# Fitting a nanobody to a helix and its neighbouring loops on UPF0235 protein AEB_P2312

This site on UPF0235 protein AEB_P2312, from Sphingomonadales, posed a mixed chemical problem. A short helix displayed isoleucine and alanine beside charged residues, while nearby loops offered a leucine, a proline and exposed backbone. A binder had to cover small hydrophobic patches without leaving the polar groups between them short of partners.

Target sequence: MARRRIPMPSAIEIRALADREGRLVLRATPNASADAILLPSQAGGLELLVRTTATAEGGKANEAILRLLAHALGQPVSSIQIVRGETGRTKVVRIGQPRG

Starting nanobody (VHH, 124 residues): QVQLQESGGGLVQPGGSLRLSCAASGFTSDTKAMSWVRQAPGEGREWVSGILIFDGLTDYADSVKGRFTIARDNVKNTLYLLMDSLKSDDTAVYYCAKISRYTDGGTPKATTSWGQGTQVTVSS

Predicted complex (target, then binder):
Amino acid sequence: MARRRIPMPSAIEIRALADREGRLVLRATPNASADAILLPSQAGGLELLVRTTATAEGGKANEAILRLLAHALGQPVSSIQIVRGETGRTKVVRIGQPRG
Amino acid sequence: QVQLQESGGGLVQPGGSLRLSCAASGFTSDTKAMSWVRQAPGEGREWVSGILIFDGLTDYADSVKGRFTIARDNVKNTLYLLMDSLKSDDTAVYYCAKISRYTDGGTPKATTSWGQGTQVTVSS
């Protein structure tokens, strides 16, 4: 059906966006109609777009963003930290080294 | 600067095989992943397979697992997609895509470069 449901990007596509130190820039959209991760090419922008139904209050959106990203990458949420932009929409997260 | 050129498409019967090639004219340290993406008439683009350049990790969409194989020749800077057991549902234009990272004003960002595509038609 023609819902705005976009398939989750592969872990390969997301990991390609990280730097050598495992840092990934994303743009957050809280209060969205559905959870989603969009590659820059899909979102028409230059950054990974992460949408969440969670509200922006009390760190709820941040928690939801990290859980969604962890699921897409197949790694524990505890391995992902926000290192910049905790209160802003543009955030830098460290996703660690997911490979051996 | 980097250009991607796909080749190897064509008309095949169901059950047939093809090898697609994607030549990259210039490979830089900014290249982080390469992928094959396909688009059937009237549909959106569907990611098919990809490879991370640094560690060689590969993955496939469920619809092609076991039938398609992605490979890269580092010497020739060429990405391949070996397609076996082709079905009519595999009919599409196949694009090679390259994901690169760069810095813009101190902010790390990414861009995706696309080739022109090569037509694969699976028809009895």
């Amino acid at each position: 059906m023609a819902r705005r449901r976009i398939p989750m990007p592969s872990a390969i596509e997301i990991r390609a966006l990280a730097d050598r130190e495992g840092r990934l820039v994303l743009r957050a959209t809280p209060n969205a109609s559905a959870d989603a991760i969009l590659l820059p090419s899909q979102a028409g922008g230059l950054e990974l777009l992460v949408r969440t139904t969670a509200t922006a209050e009390g760190g709820k959106a941040n928690e939801a963003i990290l859980r969604l990203l962890a699921h897409a990458l197949g790694q524990p949420v505890s391995s992902i930290q926000i290192v910049r932009g905790e209160t802003g929409r543009t955030k830098v997260v460290r996703i660690g080294q997911p490979r051996g | 600067q980097v250009q991607l050129q796909e080749s190897g498409g064509g008309l095949v019967q169901p059950g047939g095989s093809l090898r697609l090639s994607c030549a990259a004219s210039g490979f830089t340290s900014d290249t982080k992943a390469m992928s094959w993406v396909r688009q059937a008439p009237g549909e959106g683009r569907e990611w098919v397979s990809g490879i991370l350049i640094f560690d060689g990790l590969t993955d496939y969409a469920d619809s092609v697992k076991g039938r398609f194989t992605i490979a890269r020749d580092n010497v020739k800077n060429t990405l391949y997609l070996l397609m076996d057991s082709l079905k009519s549902d595999d009919t599409a234009v196949y694009y090679c895509a390259k994901i690169s990272r760069y810095t813009d004003g101190g902010t790390p960002k990414a861009t995706t470069s696309w080739g022109q595509g090569t037509q694969v038609t699976v028809s009895s």

Every structure and binding outcome described here was predicted by computation, not measured.

In the starting model, the binder's CDR2 residues L52, L57 and D59 gathered around target I12, and F54 lay against target R99. Framework W47 met target S10 and E13, while K32 in CDR1 and I99 in CDR3 touched target A16. Further along CDR3, R101 hydrogen-bonded to the backbone of target L17, and K109 rested on target L46.

Each variant was built on and compared with the reference, meaning the best design up to that point. Residues belong to the binder unless marked as the target's.

## F54L

F54L in CDR2 scored far above the starting design. The phenylalanine had touched target R99, whereas leucine found no lasting partner. Elsewhere, R101 and P108 gained contact with target L46, and R101 stopped packing against target L17 but kept its hydrogen bond. Removing the ring may have let the binder settle differently, though the local contacts did not explain so large a gain. This variant became the reference.

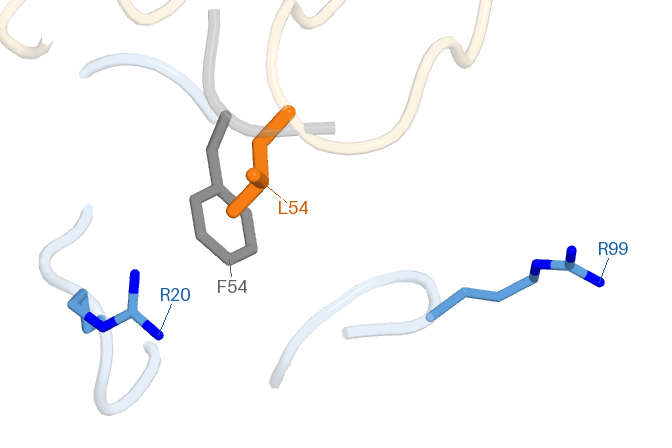
F54L near target R20 and R99, with the old side chain in gray, the new one in orange and target residues in blue. In every panel, a dashed line is a polar contact in that particular model; some don't hold up in repeat predictions, and the text doesn't count them.

## I51V and R101N

Computed binding went down sharply with I51V in CDR2 and R101N in CDR3. Either residue at position 51 only grazed target I12. Arginine had bonded to the backbone of target L17 and lain across target A18, D19 and L46, while asparagine made only a backbone hydrogen bond to target A18. The binder shifted, and W47 lost its hydrogen bond to target S10. The shorter reach at position 101 was a plausible cause, but neither mutation was tested alone.

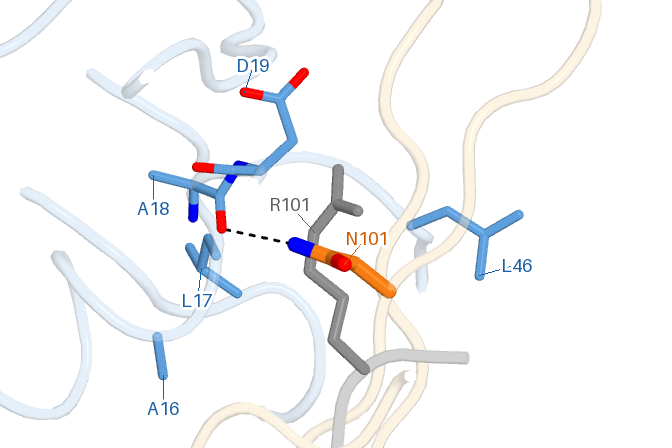
R101N beside target L17, A18, D19 and L46.

## G50R

G50R in CDR2 was predicted to impair binding severely. Glycine had sat just within reach of target I12, and with arginine the binder could not be placed reliably. There was probably too little room for a long, charged side chain so close to the helix.

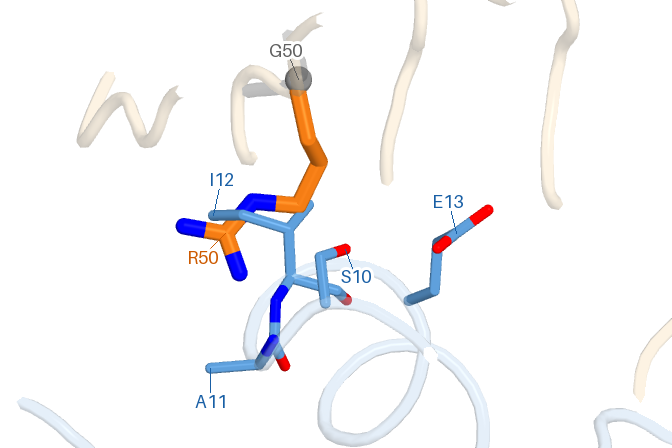
G50R laid onto the earlier design's pose, with target S10, A11, I12 and E13.

## L54Y and R101N

Pairing L54Y in CDR2 with R101N in CDR3 gave a variant that scored far below the reference. No dependable complex emerged. L54 had no stable contact to lose, whereas R101 had linked the end of the target helix to target L46. R101N had now appeared in two poor variants, which cast suspicion on it, although restoring an aromatic ring at position 54 could also have contributed.

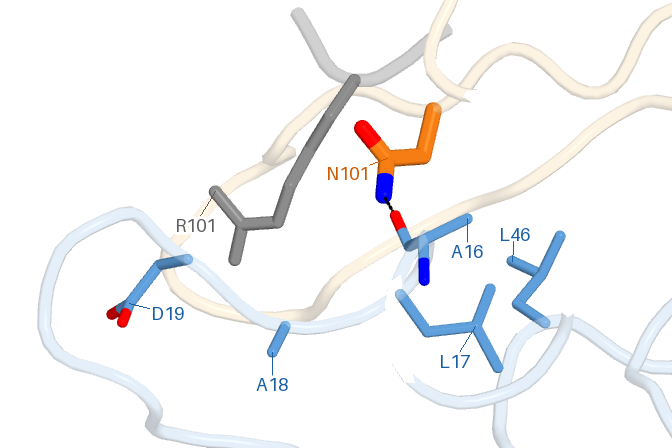
R101N with target A16 through D19 and L46.

## G50D

With G50D, computed binding fell steeply. Glycine's glancing contact with target I12 gave way to an uncertain binding mode. Since both charges had now fared badly at this CDR2 position, crowding or the cost of burying a charge seemed likelier than a preference for either sign.

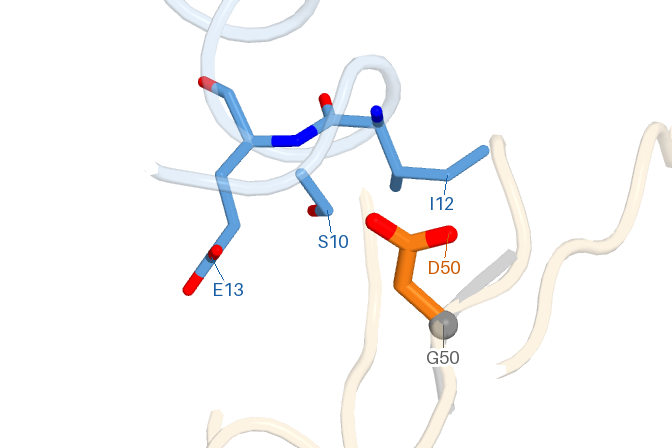
G50D superimposed on the earlier design's pose, near target S10, I12 and E13.

## R101P

R101P in CDR3 scored far below the reference. The model gave no trustworthy placement to compare with arginine's contacts at target L17, A18, D19 and L46. Proline lacks both the reach and the hydrogen-bond donors of arginine. This single mutation showed that the position mattered, though proline might also have distorted the loop.

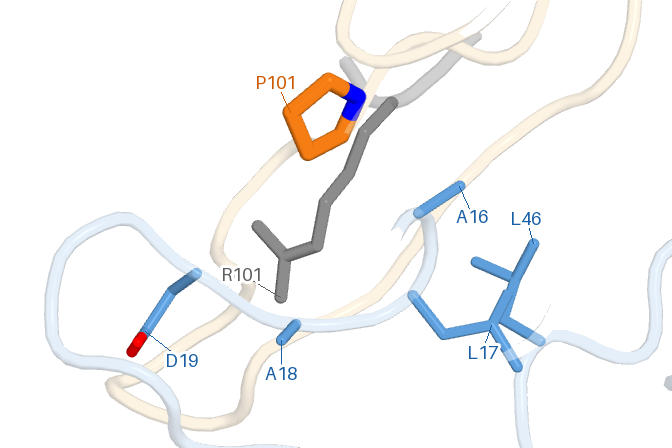
R101P beside target L17, A18, D19 and L46.

## L54D and L57F

Together, L54D and L57F in CDR2 were predicted to improve binding. Position 54 still had no persistent partner. L57 had touched only target P98 in the reference, while phenylalanine reached both target I12 and P98. A110 lost a backbone hydrogen bond with target G45. The ring may have bridged two hydrophobic patches, and aspartate may have suited a position facing water, but their effects could not be separated. Both were carried forward.

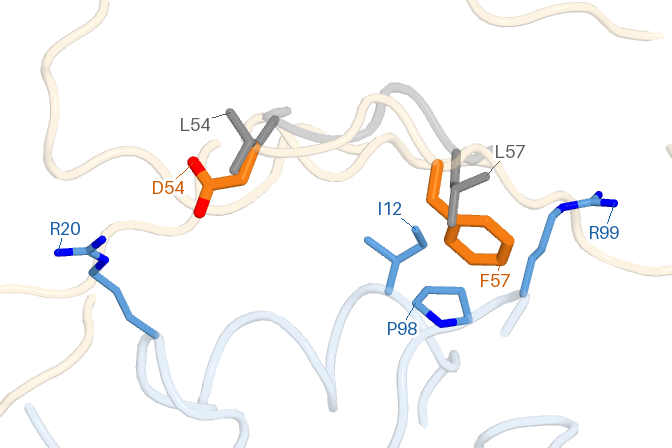
L57F and L54D with target I12, R20, P98 and R99.

## S35G and D59F

Computed binding was essentially unchanged by S35G in CDR1 with D59F in CDR2. Glycine gave up serine's faint contact with target I12, while phenylalanine extended aspartate's footprint from target I12 to S10 and A11 as well. D54 gained a salt bridge with target R20, but K32, W47 and R101 lost packing against target A16, S10 and A18, respectively. Gains and losses may have cancelled, and neither mutation was kept.

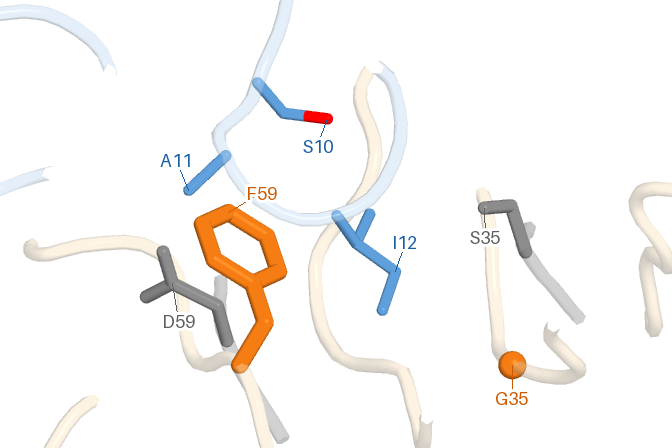
D59F and S35G near target S10, A11 and I12.

## S35A

S35A in CDR1 was predicted to impair binding greatly. Serine's marginal contact with target I12 disappeared, and A110 picked up target L46. These small changes did not explain the result. A simple need for the hydroxyl was also doubtful, because glycine had been tolerated here alongside D59F.

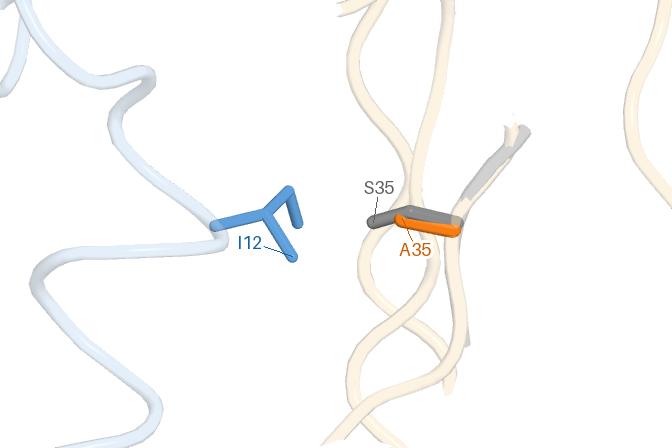
S35A with target I12.

## I51Y and D59L

The CDR2 pair I51Y and D59L scored far below the reference. I51 had skimmed target I12 and D59 had rested against it, but the variant had no reliable docking arrangement. Tyrosine may have disturbed the base of the loop. Losing the charge at position 59 was a less persuasive explanation on its own, given the level result with S35G and D59F.

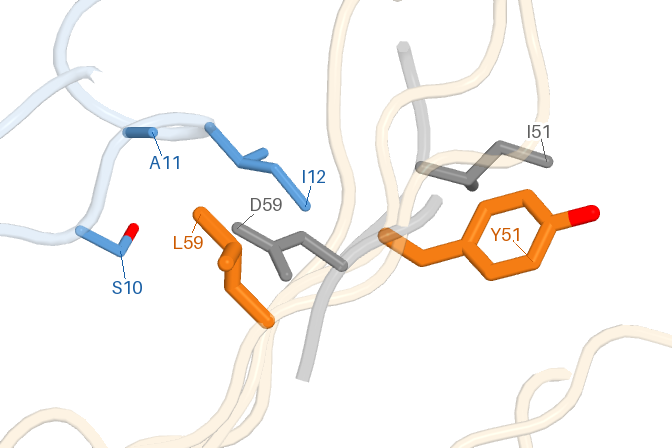
D59L and I51Y near target S10, A11 and I12.

## D59N and P108R

Computed binding dropped heavily with D59N in CDR2 and P108R in CDR3. Aspartate had contacted target I12 and proline target L46, and the new contacts were too uncertain to read. Replacing a compact, rigid residue with a flexible cation beside a leucine could have been costly, but a contribution from D59N could not be excluded.

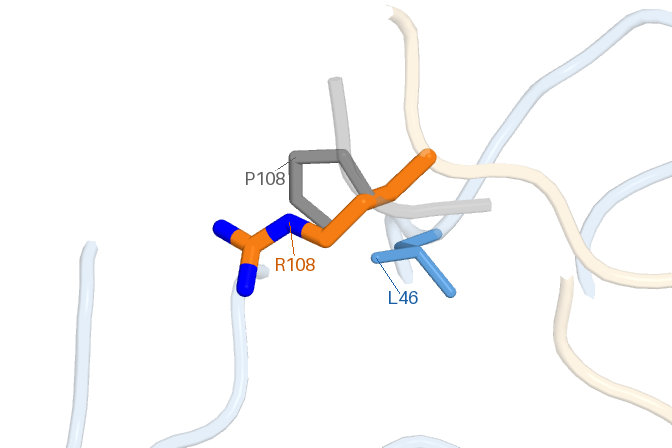
P108R beside target L46.

## L52Q, R101K and A110S

L52Q in CDR2, combined with R101K and A110S in CDR3, scored far below the reference. No convincing complex was obtained. L52 had covered target I12 and R15, R101 had bonded to target L17, and A110 had shared a backbone hydrogen bond with target G44. Glutamine made a hydrophobic contact residue polar, and lysine kept arginine's charge without its flat guanidinium group. Any of the three mutations could have been responsible.

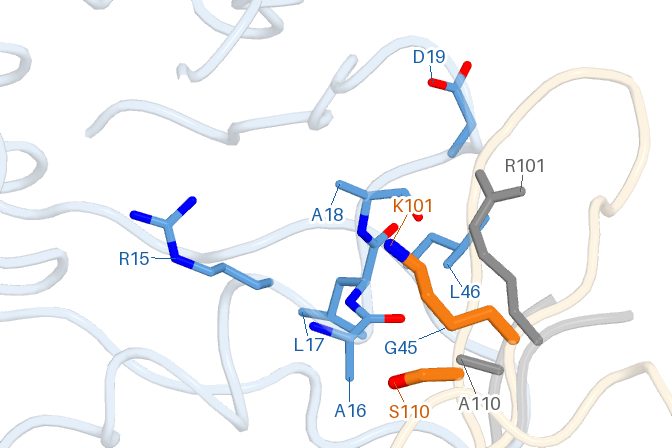
R101K and A110S laid onto the earlier design's pose, with target R15 through D19, G45 and L46.

## A110N

A110N in CDR3 was predicted to impair binding. Asparagine kept alanine's backbone bond with target G44, added a hydrogen bond to the backbone of target A16 and touched target L46. K32 and R101 also gained bonds to the backbone of target A18, while I99 lost packing with target E13 and R101 with target A18. The extra hydrogen bonds perhaps failed to repay the lost packing and the cost of stripping water from an amide.

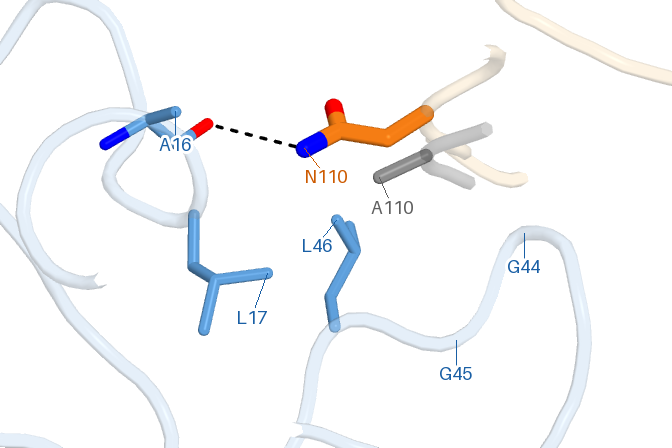
A110N among target A16, L17, G44, G45 and L46.

## D59E

Computed binding went down with D59E in CDR2. Aspartate had touched only target I12, whereas glutamate contacted target S10, A11 and I12 and hydrogen-bonded to the backbone of the latter two. A carboxylate often suits the start of a helix, so these contacts did not account for the decline.

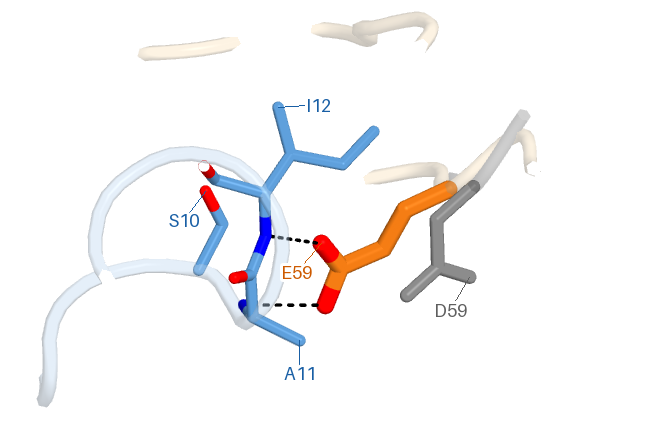
D59E near target S10, A11 and I12.

## G50F, F57W and P108W

The variant with G50F and F57W in CDR2 and P108W in CDR3 scored far below the reference. The original residues had lain by target I12, P98 and L46, and the enlarged set could not be positioned with confidence. Crowding was a reasonable inference and fitted the earlier results at position 50, though no single mutation could be blamed.

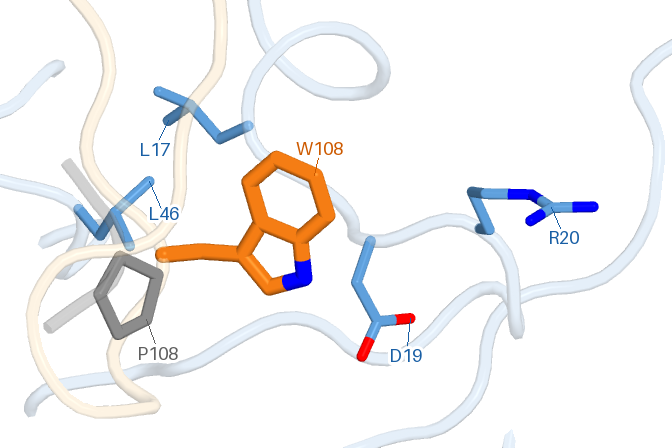
P108W superimposed on the earlier design's pose, with target L17, D19, R20 and L46.

## F57V, I99H and P108S

Computed binding went up with F57V in CDR2 plus I99H and P108S in CDR3. Valine kept contact with target P98 but let go of target I12, and histidine kept target A16 but not target E13. Serine only brushed target G44 and L46, where proline had packed against the leucine. K32 gained a hydrogen bond to the backbone of target A18.

Reduced packing offered no obvious explanation, and the same K32 bond had appeared in the poorer A110N variant. The result did suggest that a ring at position 57 was dispensable in this combination. All three mutations entered the reference.

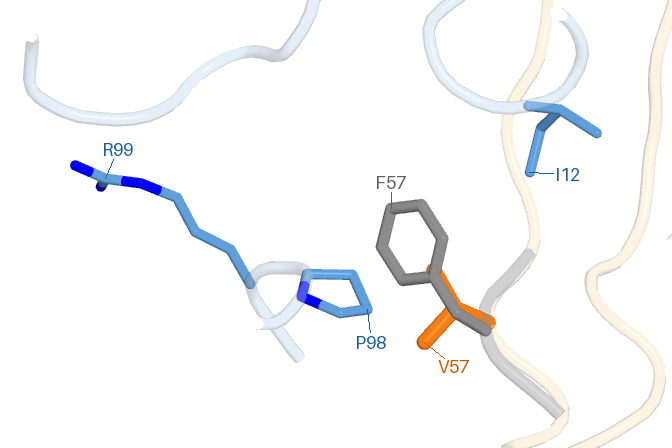
F57V with target I12, P98 and R99.

## G50I, R101I and K109N

G50I in CDR2 with R101I and K109N in CDR3 was predicted to impair binding severely. G50 had bordered target I12, R101 had bonded to target L17, and K109 had leaned on target G44, but the variant's placement was unresolved. Added bulk at position 50 and loss of the arginine both matched earlier declines, leaving the effect of K109N unknown.

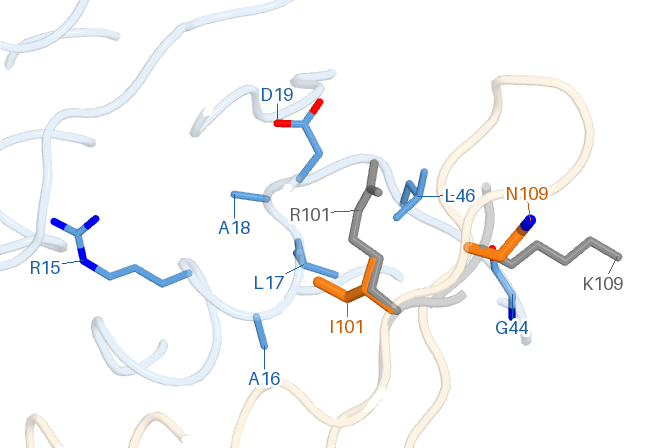
R101I and K109N laid onto the earlier design's pose, with target R15 through D19, G44 and L46.

## The best design and what this target favored

The best design carried F54D, L57V, I99H and P108S relative to the start. It scored far above the starting nanobody, and its interface was predicted with confidence.

Final sequence: QVQLQESGGGLVQPGGSLRLSCAASGFTSDTKAMSWVRQAPGEGREWVSGILIDDGVTDYADSVKGRFTIARDNVKNTLYLLMDSLKSDDTAVYYCAKHSRYTDGGTSKATTSWGQGTQVTVSS

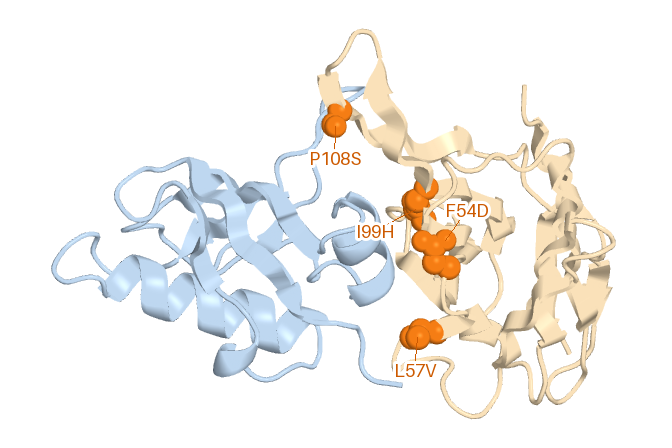
The whole final complex, with the target in pale blue, the binder in pale orange and side chains that differ from the start as orange spheres.

The predictions favored hydrophobic cover for target I12 from W47 and L52, with W47 also hydrogen-bonding to target S10 and D59 alongside. At the other end of the helix, K32 and H99 covered target A16, and the long, hydrogen-bonding R101 joined the backbone of target L17 to target A18, D19 and L46. K109 and the backbone of A110 held the loop at target G44.

Position 57 accepted hydrophobic residues of different sizes against target P98, and position 54 needed no target contact, with leucine or aspartate appearing in better designs than phenylalanine. V57, H99 and S108 were supported only as a set.

Above all, the predictions favored keeping G50 and R101, since every variant that replaced either scored far below its reference. They also argued against S35A, and against D59E and A110N, whose longer polar side chains added hydrogen bonds while computed binding went down.